The target was a response regulator transcription factor from a Ktedonobacterales bacterium, possibly a single domain of it.

Target sequence: MSYPASLTVLVADPDRAQQQIVAECLRSRYQVVAARSIAETVDVIARSRPQILLLELDMPDGDALPLVRKIREERSTQHMIIACVTRRSAIRDKVTGFQAGADDYIVKPINPETFLWRVVLLSRLRQLTY

Starting nanobody binder, numbered sequentially along the chain: QVQLQESGGGLVQAGSSLRLACAATGSIFSKYVMGWYRQAPGKQRGMVAIISAKGFTIYADSVKGRFTISRDNAKNTVYLQMNSLKPEDTATYYCHATGSRDPYGDYGSDNYWGQGTQVTVSS

Here is the predicted structure of the unmutated complex.
Amino acid sequence: MSYPASLTVLVADPDRAQQQIVAECLRSRYQVVAARSIAETVDVIARSRPQILLLELDMPDGDALPLVRKIREERSTQHMIIACVTRRSAIRDKVTGFQAGADDYIVKPINPETFLWRVVLLSRLRQLTY
Amino acid sequence: QVQLQESGGGLVQAGSSLRLACAATGSIFSKYVMGWYRQAPGKQRGMVAIISAKGFTIYADSVKGRFTISRDNAKNTVYLQMNSLKPEDTATYYCHATGSRDPYGDYGSDNYWGQGTQVTVSS
């Protein structure tokens, strides 16, 4: 099997420090693109067509859970792998995230030593279901 | 160079409808993600509805089913049809436009805001 092209991961998070940490964890294996608001996330999804979305739910322009639901409703995006990466940590928040259609829910702070492998597992999930 | 001007706000009774309009001047309206946001006193500005260049729409849970965002590229205008208004919809409503310059970088998007239009819903 030839080596496949790198998958694109969109990191949707308003925190510049978080953006840098995640990009550093992932850039050895993934093409990383960024967005810092819900509106910008919508724009970048259209332009870059990422396979994986890492989404902070508490955006400067509001709650991002409606975006998760809309991604699942649209044929063109419904198979995107979505992990919520957020400080929201209540059991109810996690249940709501999975019910909206997230594939994973990661409570901040992330562990930089293991985060790449969590995303690798998400990549494998996409391959098994797609 | 893009300027946004909202209109259509006002004082209405609960259960009423209003239509907000946001006229864009200057640059390319059809390429931007357009949105409506609102801010009540003492609250953060929050997303009400967003519409992409291709018509992909997102609504805040509090307005879904009652509000409809649309765009008219011929008039460079985005609309918010607000039905079944409630007192909790009282806020200043802002039009917003954004477009990213670089899909692979963390460089900024163009971001434009209108001045806002007041919507007040009495019981």
């Amino acid at each position: 099997m030839s080596y496949p092209a790198s998958l694109t991961v969109l990191v949707a998070d308003p925190d510049r420090a978080q953006q840098q940490i995640v990009a550093e964890c992932l850039r050895s294996r993934y093409q990383v693109v960024a967005a810092r608001s819900i509106a910008e996330t919508v724009d970048v999804i259209a332009r870059s067509r990422p396979q994986i979305l890492l989404l902070e739910l508490d955006m400067p322009d509001g709650d991002a859970l409606p975006l998760v639901r809309k991604i699942r409703e649209e044929r063109s995006t419904q198979h995107m792998i979505i992990a919520c990466v957020t400080r929201r940590s209540a059991i109810r928040d996690k249940v709501t995230g999975f019910q909206a259609g997230a594939d994973d829910y990661i409570v901040k702070p992330i562990n930089p030593e293991t985060f790449l492998w969590r995303v690798v597992l998400l990549s494998r999930l996409r391959q098994l279901t797609y | 160079q893009v300027q946004l001007q909202e209109s259509g706000g006002g004082l209405v009774q609960a259960g009423s409808s209003l239509r907000l309009a946001c006229a864009a001047t200057g640059s390319i309206f059809s390429k931007y993600v357009m949105g409506w946001y609102r801010q009540a006193p003492g609250k953060q500005r929050g997303m009400v509805a967003i519409i992409s260049a291709k018509g992909f729409t997102i609504y805040a849970d509090s307005v879904k089913g009652r509000f409809t965002i649309s765009r008219d590229n011929a008039k460079n205008t985005v609309y918010l049809q607000m039905n079944s208004l409630k007192p909790e919809d009282t806020a200043t409503y802002y039009c917003h436009a954004t477009g990213s310059r670089d899909p692979y970088g963390d460089y900024g998007s163009d971001n434009y805001w209108g001045q806002g239009t007041q919507v007040t819903v009495s019981s």

All structures and binding effects described here were computed, not measured.

## Step 1: position 108

The binder's CDR3 was mutated from G to W at position 108, where the glycine had only grazed the target's R36. This weakened predicted binding, and the starting design was kept. The tryptophan found no steady partner, and the binder's neighbouring S109 lost its hydrogen bond to the target's E40. A bulky ring in place of flexible glycine may have disturbed the loop.

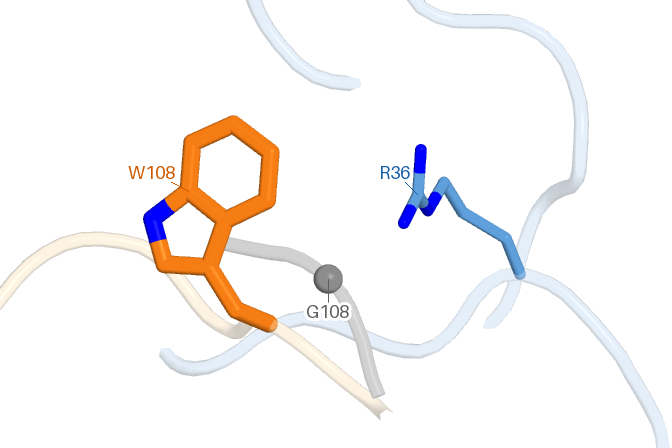
G to W at position 108 beside the target's R36, with the old side chain in gray, the new one in orange and target residues in blue. These views use one predicted model apiece and draw its polar contacts as dashes; the text follows the consensus of the predictions, so the two can differ.

## Step 2: position 107

Y to F at position 107 removed the hydroxyl from a CDR3 tyrosine that brushed the target's R36. The modelled hold on the target stayed about as it was, and the mutation was set aside. Phenylalanine lightly touched the target's A34 and R36, so the hydroxyl had probably contributed little.

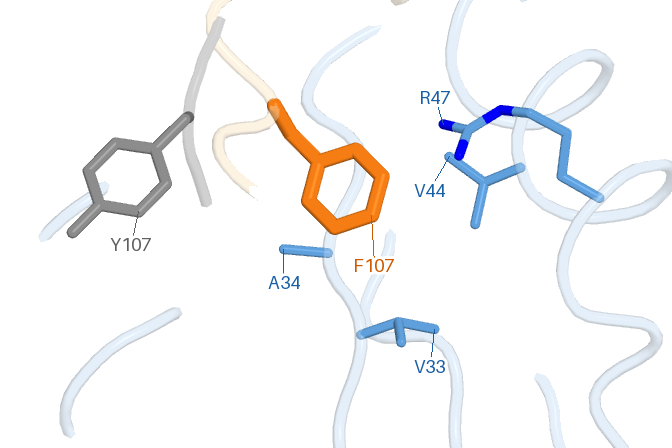
Y to F at position 107, with the target's V33, A34, V44 and R47.

## Step 3: positions 59, 98 and 102

Three mutations came together: Y to M at position 59 in CDR2, and T to H at position 98 and D to W at position 102 in CDR3. T98 had packed against the target's A39, while Y59 and D102 had skimmed its P66 and R47, respectively. The variant was predicted to bind far less well than the starting design and was discarded.

M59 and W102 remained marginal, while H98 pressed against the target's A39, E40 and D43. Two binder hydrogen bonds disappeared, from the S100 backbone to the target's D43 and from S109 to its E40. The larger side chains may have displaced CDR3 from this helix, although no single mutation could be blamed.

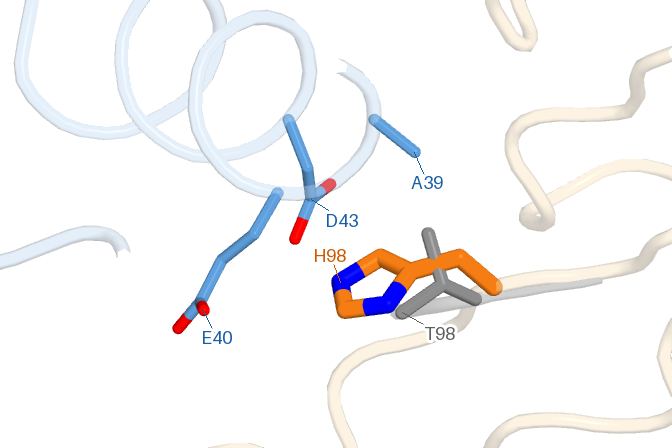
T to H at position 98, with the target's A39, E40 and D43.

## Step 4: position 107

Y to D at position 107 put an acid in place of the ring that grazed the target's R36. Binding was expected to hold about level, and the tyrosine stayed. Despite its opposite charge, aspartate made only slight contact with R36 and formed no salt bridge, suggesting that the pair was poorly placed for one.

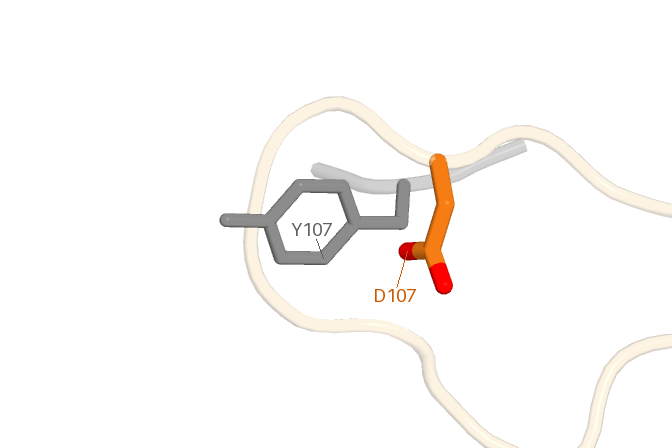
Y to D at position 107, with no target residue close enough to be drawn.

## Step 5: position 100

S to V at position 100 changed a CDR3 residue whose backbone was hydrogen-bonded to the target's D43. The mutation strengthened predicted binding, and this variant became the best design so far.

Valine kept that bond, added a backbone bond to the target's R47, and packed against its E40 and V44. The binder also gained packing of P103 on the target's V33, Y107 on its A34 and M47 on its D61, while the binder's V33 lost its packing on the target's V42. A small, branched, nonpolar side chain probably fitted the helix surface better than serine and helped seat the loop.

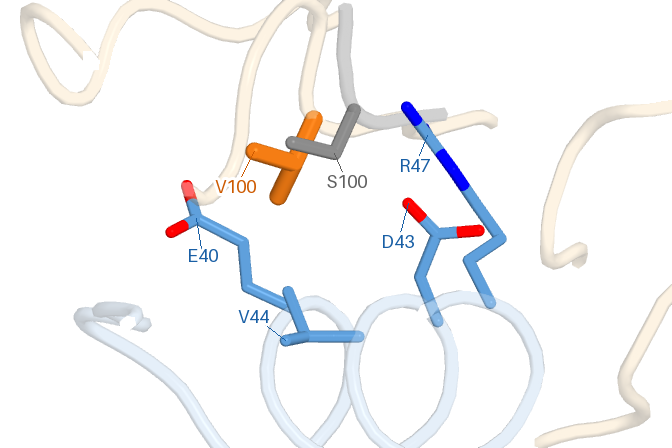
S to V at position 100, with the target's E40, D43, V44 and R47.

## Step 6: position 104

Y to R at position 104 replaced a CDR3 ring lying against Q31 and V33 on a target strand. The computed grip was about the same as that of the best design so far, which was retained. Arginine only brushed the target's V32 and V33, so the tyrosine's packing had apparently been worth little.

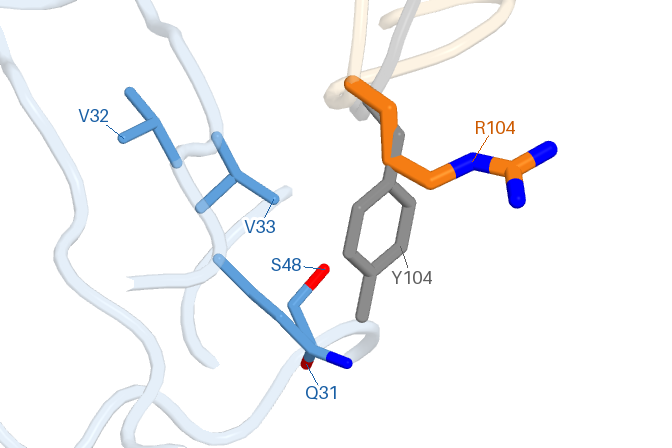
Y to R at position 104, with the target's Q31, V32, V33 and S48.

## Step 7: position 99

G to R at position 99 added a long side chain where CDR3 had scarcely touched the target's D43. In the predictions, this binder outperformed the best design so far and took its place.

R99 packed against the target's R47, and the binder's V33 regained the target's V42. Neighbouring positive charges would ordinarily repel, so charge pairing did not explain the gain. Arginines can, however, stack against one another, and replacing glycine may also have stiffened the loop.

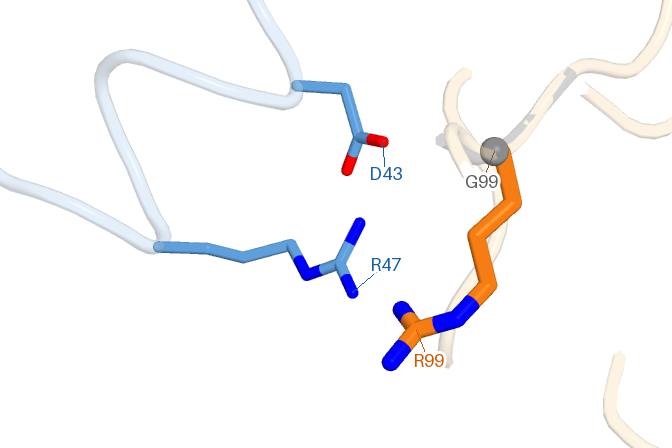
G to R at position 99, with the target's D43 and R47.

## Step 8: position 102

D to L at position 102 altered a CDR3 residue that had no steady target contact. The model expected essentially no change in binding, and the mutation was not kept. Leucine packed on the target's R47, and the binder's V100 added packing on its D43. However, the binder's P103 lost its packing on the target's V33 and V44 and its backbone hydrogen bond to A34. Gains and losses seemed to cancel.

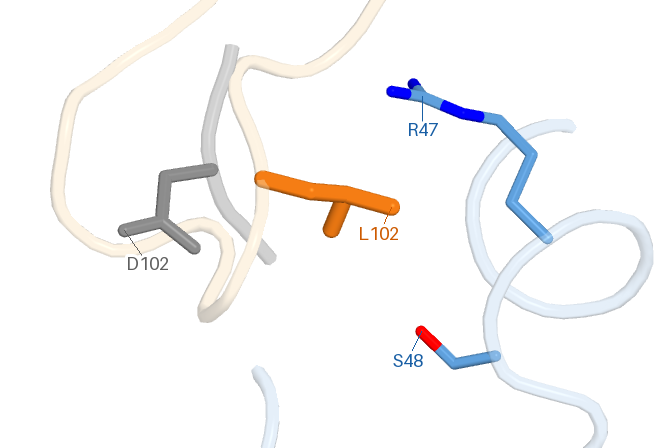
D to L at position 102, with the target's R47 and S48.

## Step 9: positions 33, 57 and 109

This step combined V to Y at position 33 in CDR1, T to G at position 57 in CDR2 and S to G at position 109 in CDR3. The binder's V33 had packed on the target's A39, V42 and D43, the T57 backbone had hydrogen-bonded to its K70, and S109 had both bonded to and packed on its E40.

Together the mutations greatly weakened predicted binding and were dropped. The binder could not be placed reliably on the target, so no new contacts could be read. Tyrosine may have been too large to sit against the helix, or the glycines may have loosened their loops.

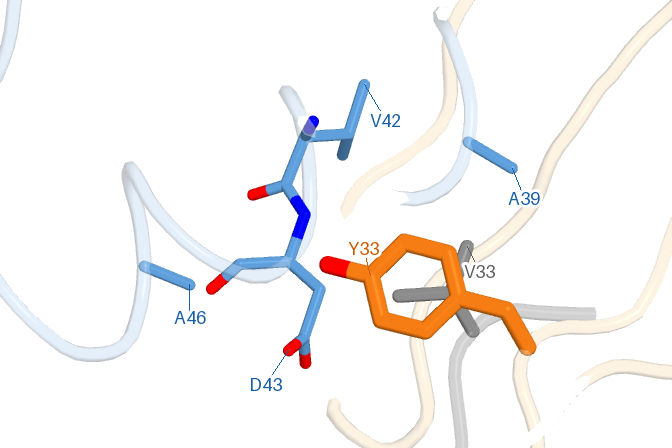
V to Y at position 33, with the target's A39, V42, D43 and A46.

## Step 10: position 104

Y to D at position 104 exchanged the ring resting on the target's Q31 and V33 for a short acid. This left the predicted hold much as it was, and the tyrosine remained. Aspartate merely skimmed the target's Q31, V32 and V33. With either charge tolerated, this position appeared to be undemanding.

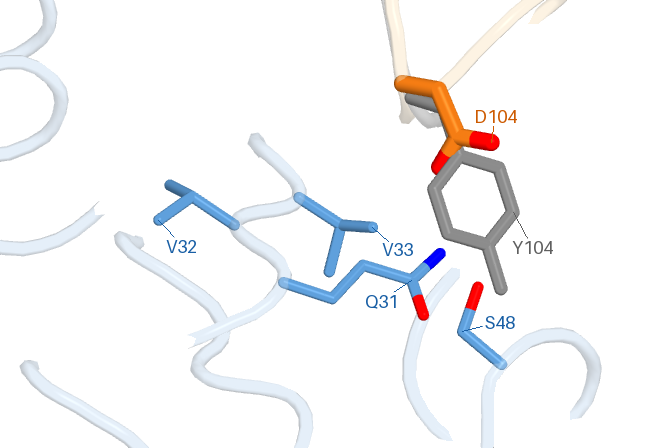
Y to D at position 104, with the target's Q31, V32, V33 and S48.

## Step 11: position 106

D to G at position 106 removed a CDR3 side chain that formed a salt bridge with the target's R16. The variant roughly matched the best design so far in computed binding and was not adopted. Glycine made no lasting contact. The bridge was apparently dispensable, as such pairs often are when water competes for both charges.

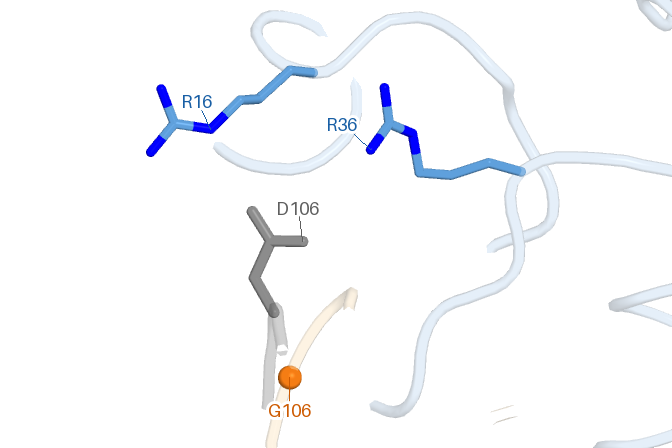
D to G at position 106, with the target's R16 and R36.

## Step 12: positions 33, 58 and 107

V to T at position 33 was joined by I to V at position 58 in CDR2 and Y to H at position 107. The binder's V33 had packed on the target's A39, V42 and D43, and I58 on its V42, P66, L67 and K70, while Y107 now lacked a steady partner. Binding was expected to rise, and all three mutations entered the best design so far.

T33 packed on the target's D43 and hydrogen-bonded to it. V58 kept the target's P66, L67 and K70, and H107 packed on its A34. In CDR2, F56 reached the target's I71, and K54 bonded to the backbone of its A46, close to the like-charged R49. Threonine offered a hydroxyl to an acid while keeping valine's shape, and the shorter residue at 58 may have let CDR2 settle, but the credit could not be divided.

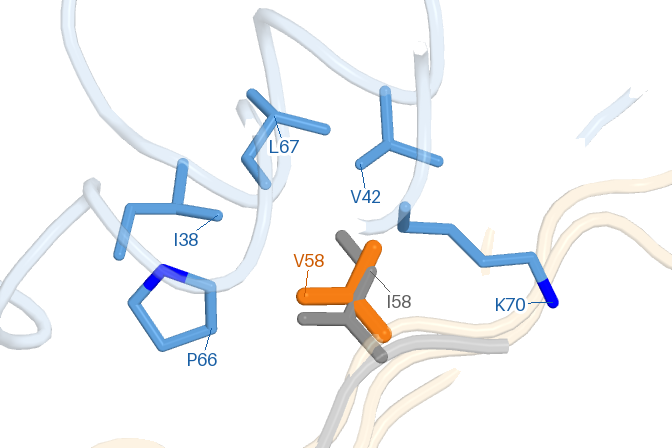
I to V at position 58, with the target's I38, V42, P66, L67 and K70.

## Step 13: position 54

K to G at position 54 removed the lysine that bonded to the target's A46 backbone near R49. Predicted binding was essentially unchanged, and the lysine was retained. Glycine had no steady contact, so relief from charge repulsion may have offset the lost bond, or neither mattered much.

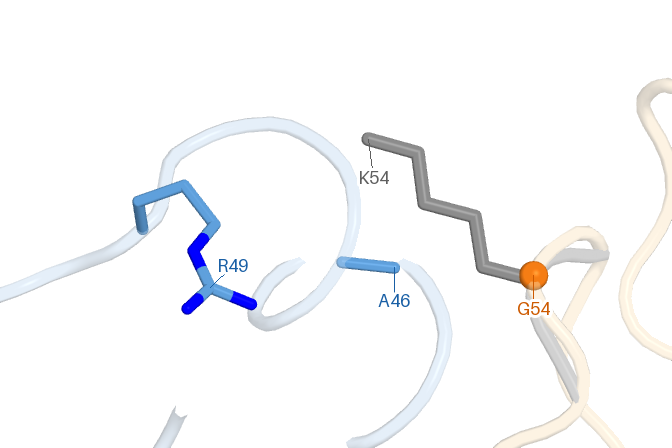
K to G at position 54, with the target's A46 and R49.

## Step 14: positions 33, 56 and 107

The mutations were T to N at position 33, F to Y at position 56 and H to W at position 107. T33 had bonded to the target's D43, H107 had rested on its A34, and F56 had packed among its V42, L67, K70, I71 and E74. The modelled hold became far looser, and the set was discarded.

N33 still packed on D43 but bonded to the target's A39 backbone instead, and W107 stayed on A34. Y56 kept only K70 and E74, losing all three nonpolar partners. The binder's K54 also lost its contacts, though step 13 suggested that this mattered little. A hydroxyl unsuited to a hydrophobic patch was a plausible cause, but it was not tested alone.

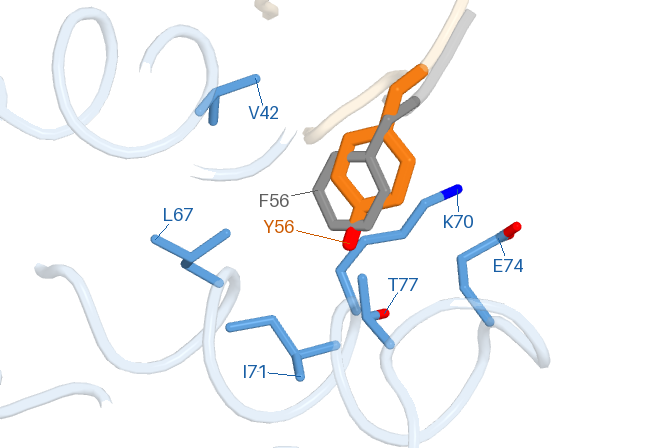
F to Y at position 56, with the target's V42, L67, K70, I71, E74 and T77.

## Step 15: position 31

K to A at position 31 shortened a CDR1 residue that grazed the target's D43. This binder was predicted to perform about as well as the best design so far and was not carried forward. Alanine grazed D43 too, suggesting that the lysine's charge had added little.

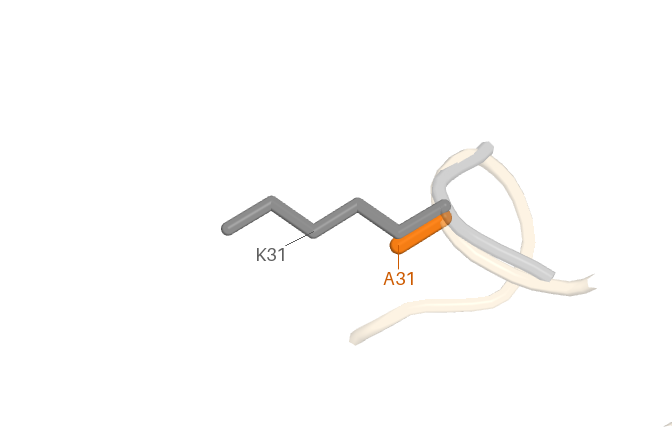
K to A at position 31, with no target residue near enough to be drawn.

## Step 16: positions 54, 98 and 109

K to T at position 54 accompanied T to I at position 98 and S to A at position 109. K54 had bonded to the target's A46 backbone, T98 had packed on its A39, and S109 had bonded to its E40. The model expected binding to stay about level, and none was kept. T54 and A109 only brushed A46 and E40, respectively, while I98 packed on both A39 and E40. Either the lost hydrogen bonds were minor or the added packing compensated.

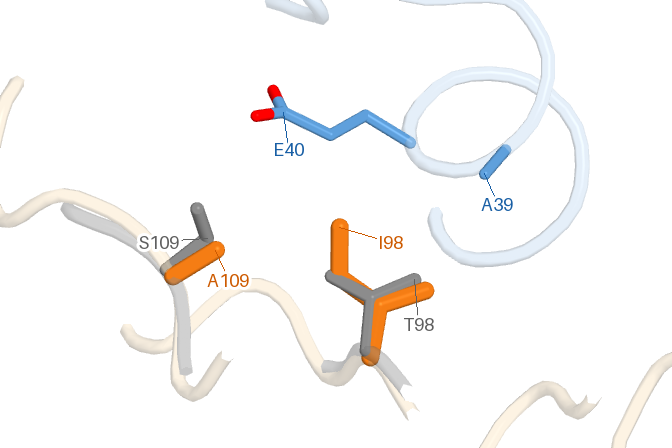
T to I at position 98 and S to A at position 109, with the target's A39 and E40.

## The resulting design

The best design overall came from step 12. It carried S to V at position 100, G to R at position 99, V to T at position 33, I to V at position 58 and Y to H at position 107. It was predicted to bind far better than the starting design, with a confidently modelled interface.

Final sequence: QVQLQESGGGLVQAGSSLRLACAATGSIFSKYTMGWYRQAPGKQRGMVAIISAKGFTVYADSVKGRFTISRDNAKNTVYLQMNSLKPEDTATYYCHATRVRDPYGDHGSDNYWGQGTQVTVSS

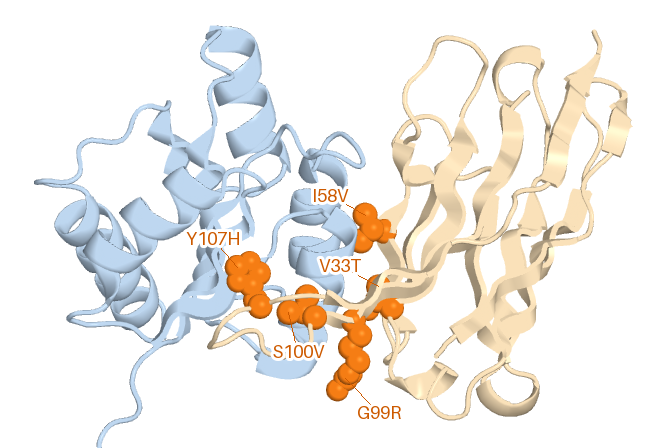
The whole final complex, with the target in pale blue, the binder in pale orange and side chains that differ from the start as orange spheres.

The predictions favored close packing along the target's surface from I38 to R47. The clearest preferences were valine at binder position 100, its backbone bonded to the target's D43 and R47, and arginine at 99, lying against R47. As part of a group, they also favored a small hydrogen-bond donor at 33 facing D43, valine at 58 and histidine at 107.

The favored model kept nonpolar I50, F56 and V58 on the target's hydrophobic patch of I38, V42, P66, L67 and I71, with the binder's T57 bonded to the target's K70. Framework contacts were present but untested: the binder's Y37 and M47 bonded to the target's D61, and the binder's D61 and K64 paired with the target's R69 and E73.

Binder positions 31, 54, 104 and 106 tolerated the changes tried. The predictions disfavored tryptophan at 108 and, less certainly because they came in groups, tyrosine at 33 or 56, asparagine at 33 and histidine at 98.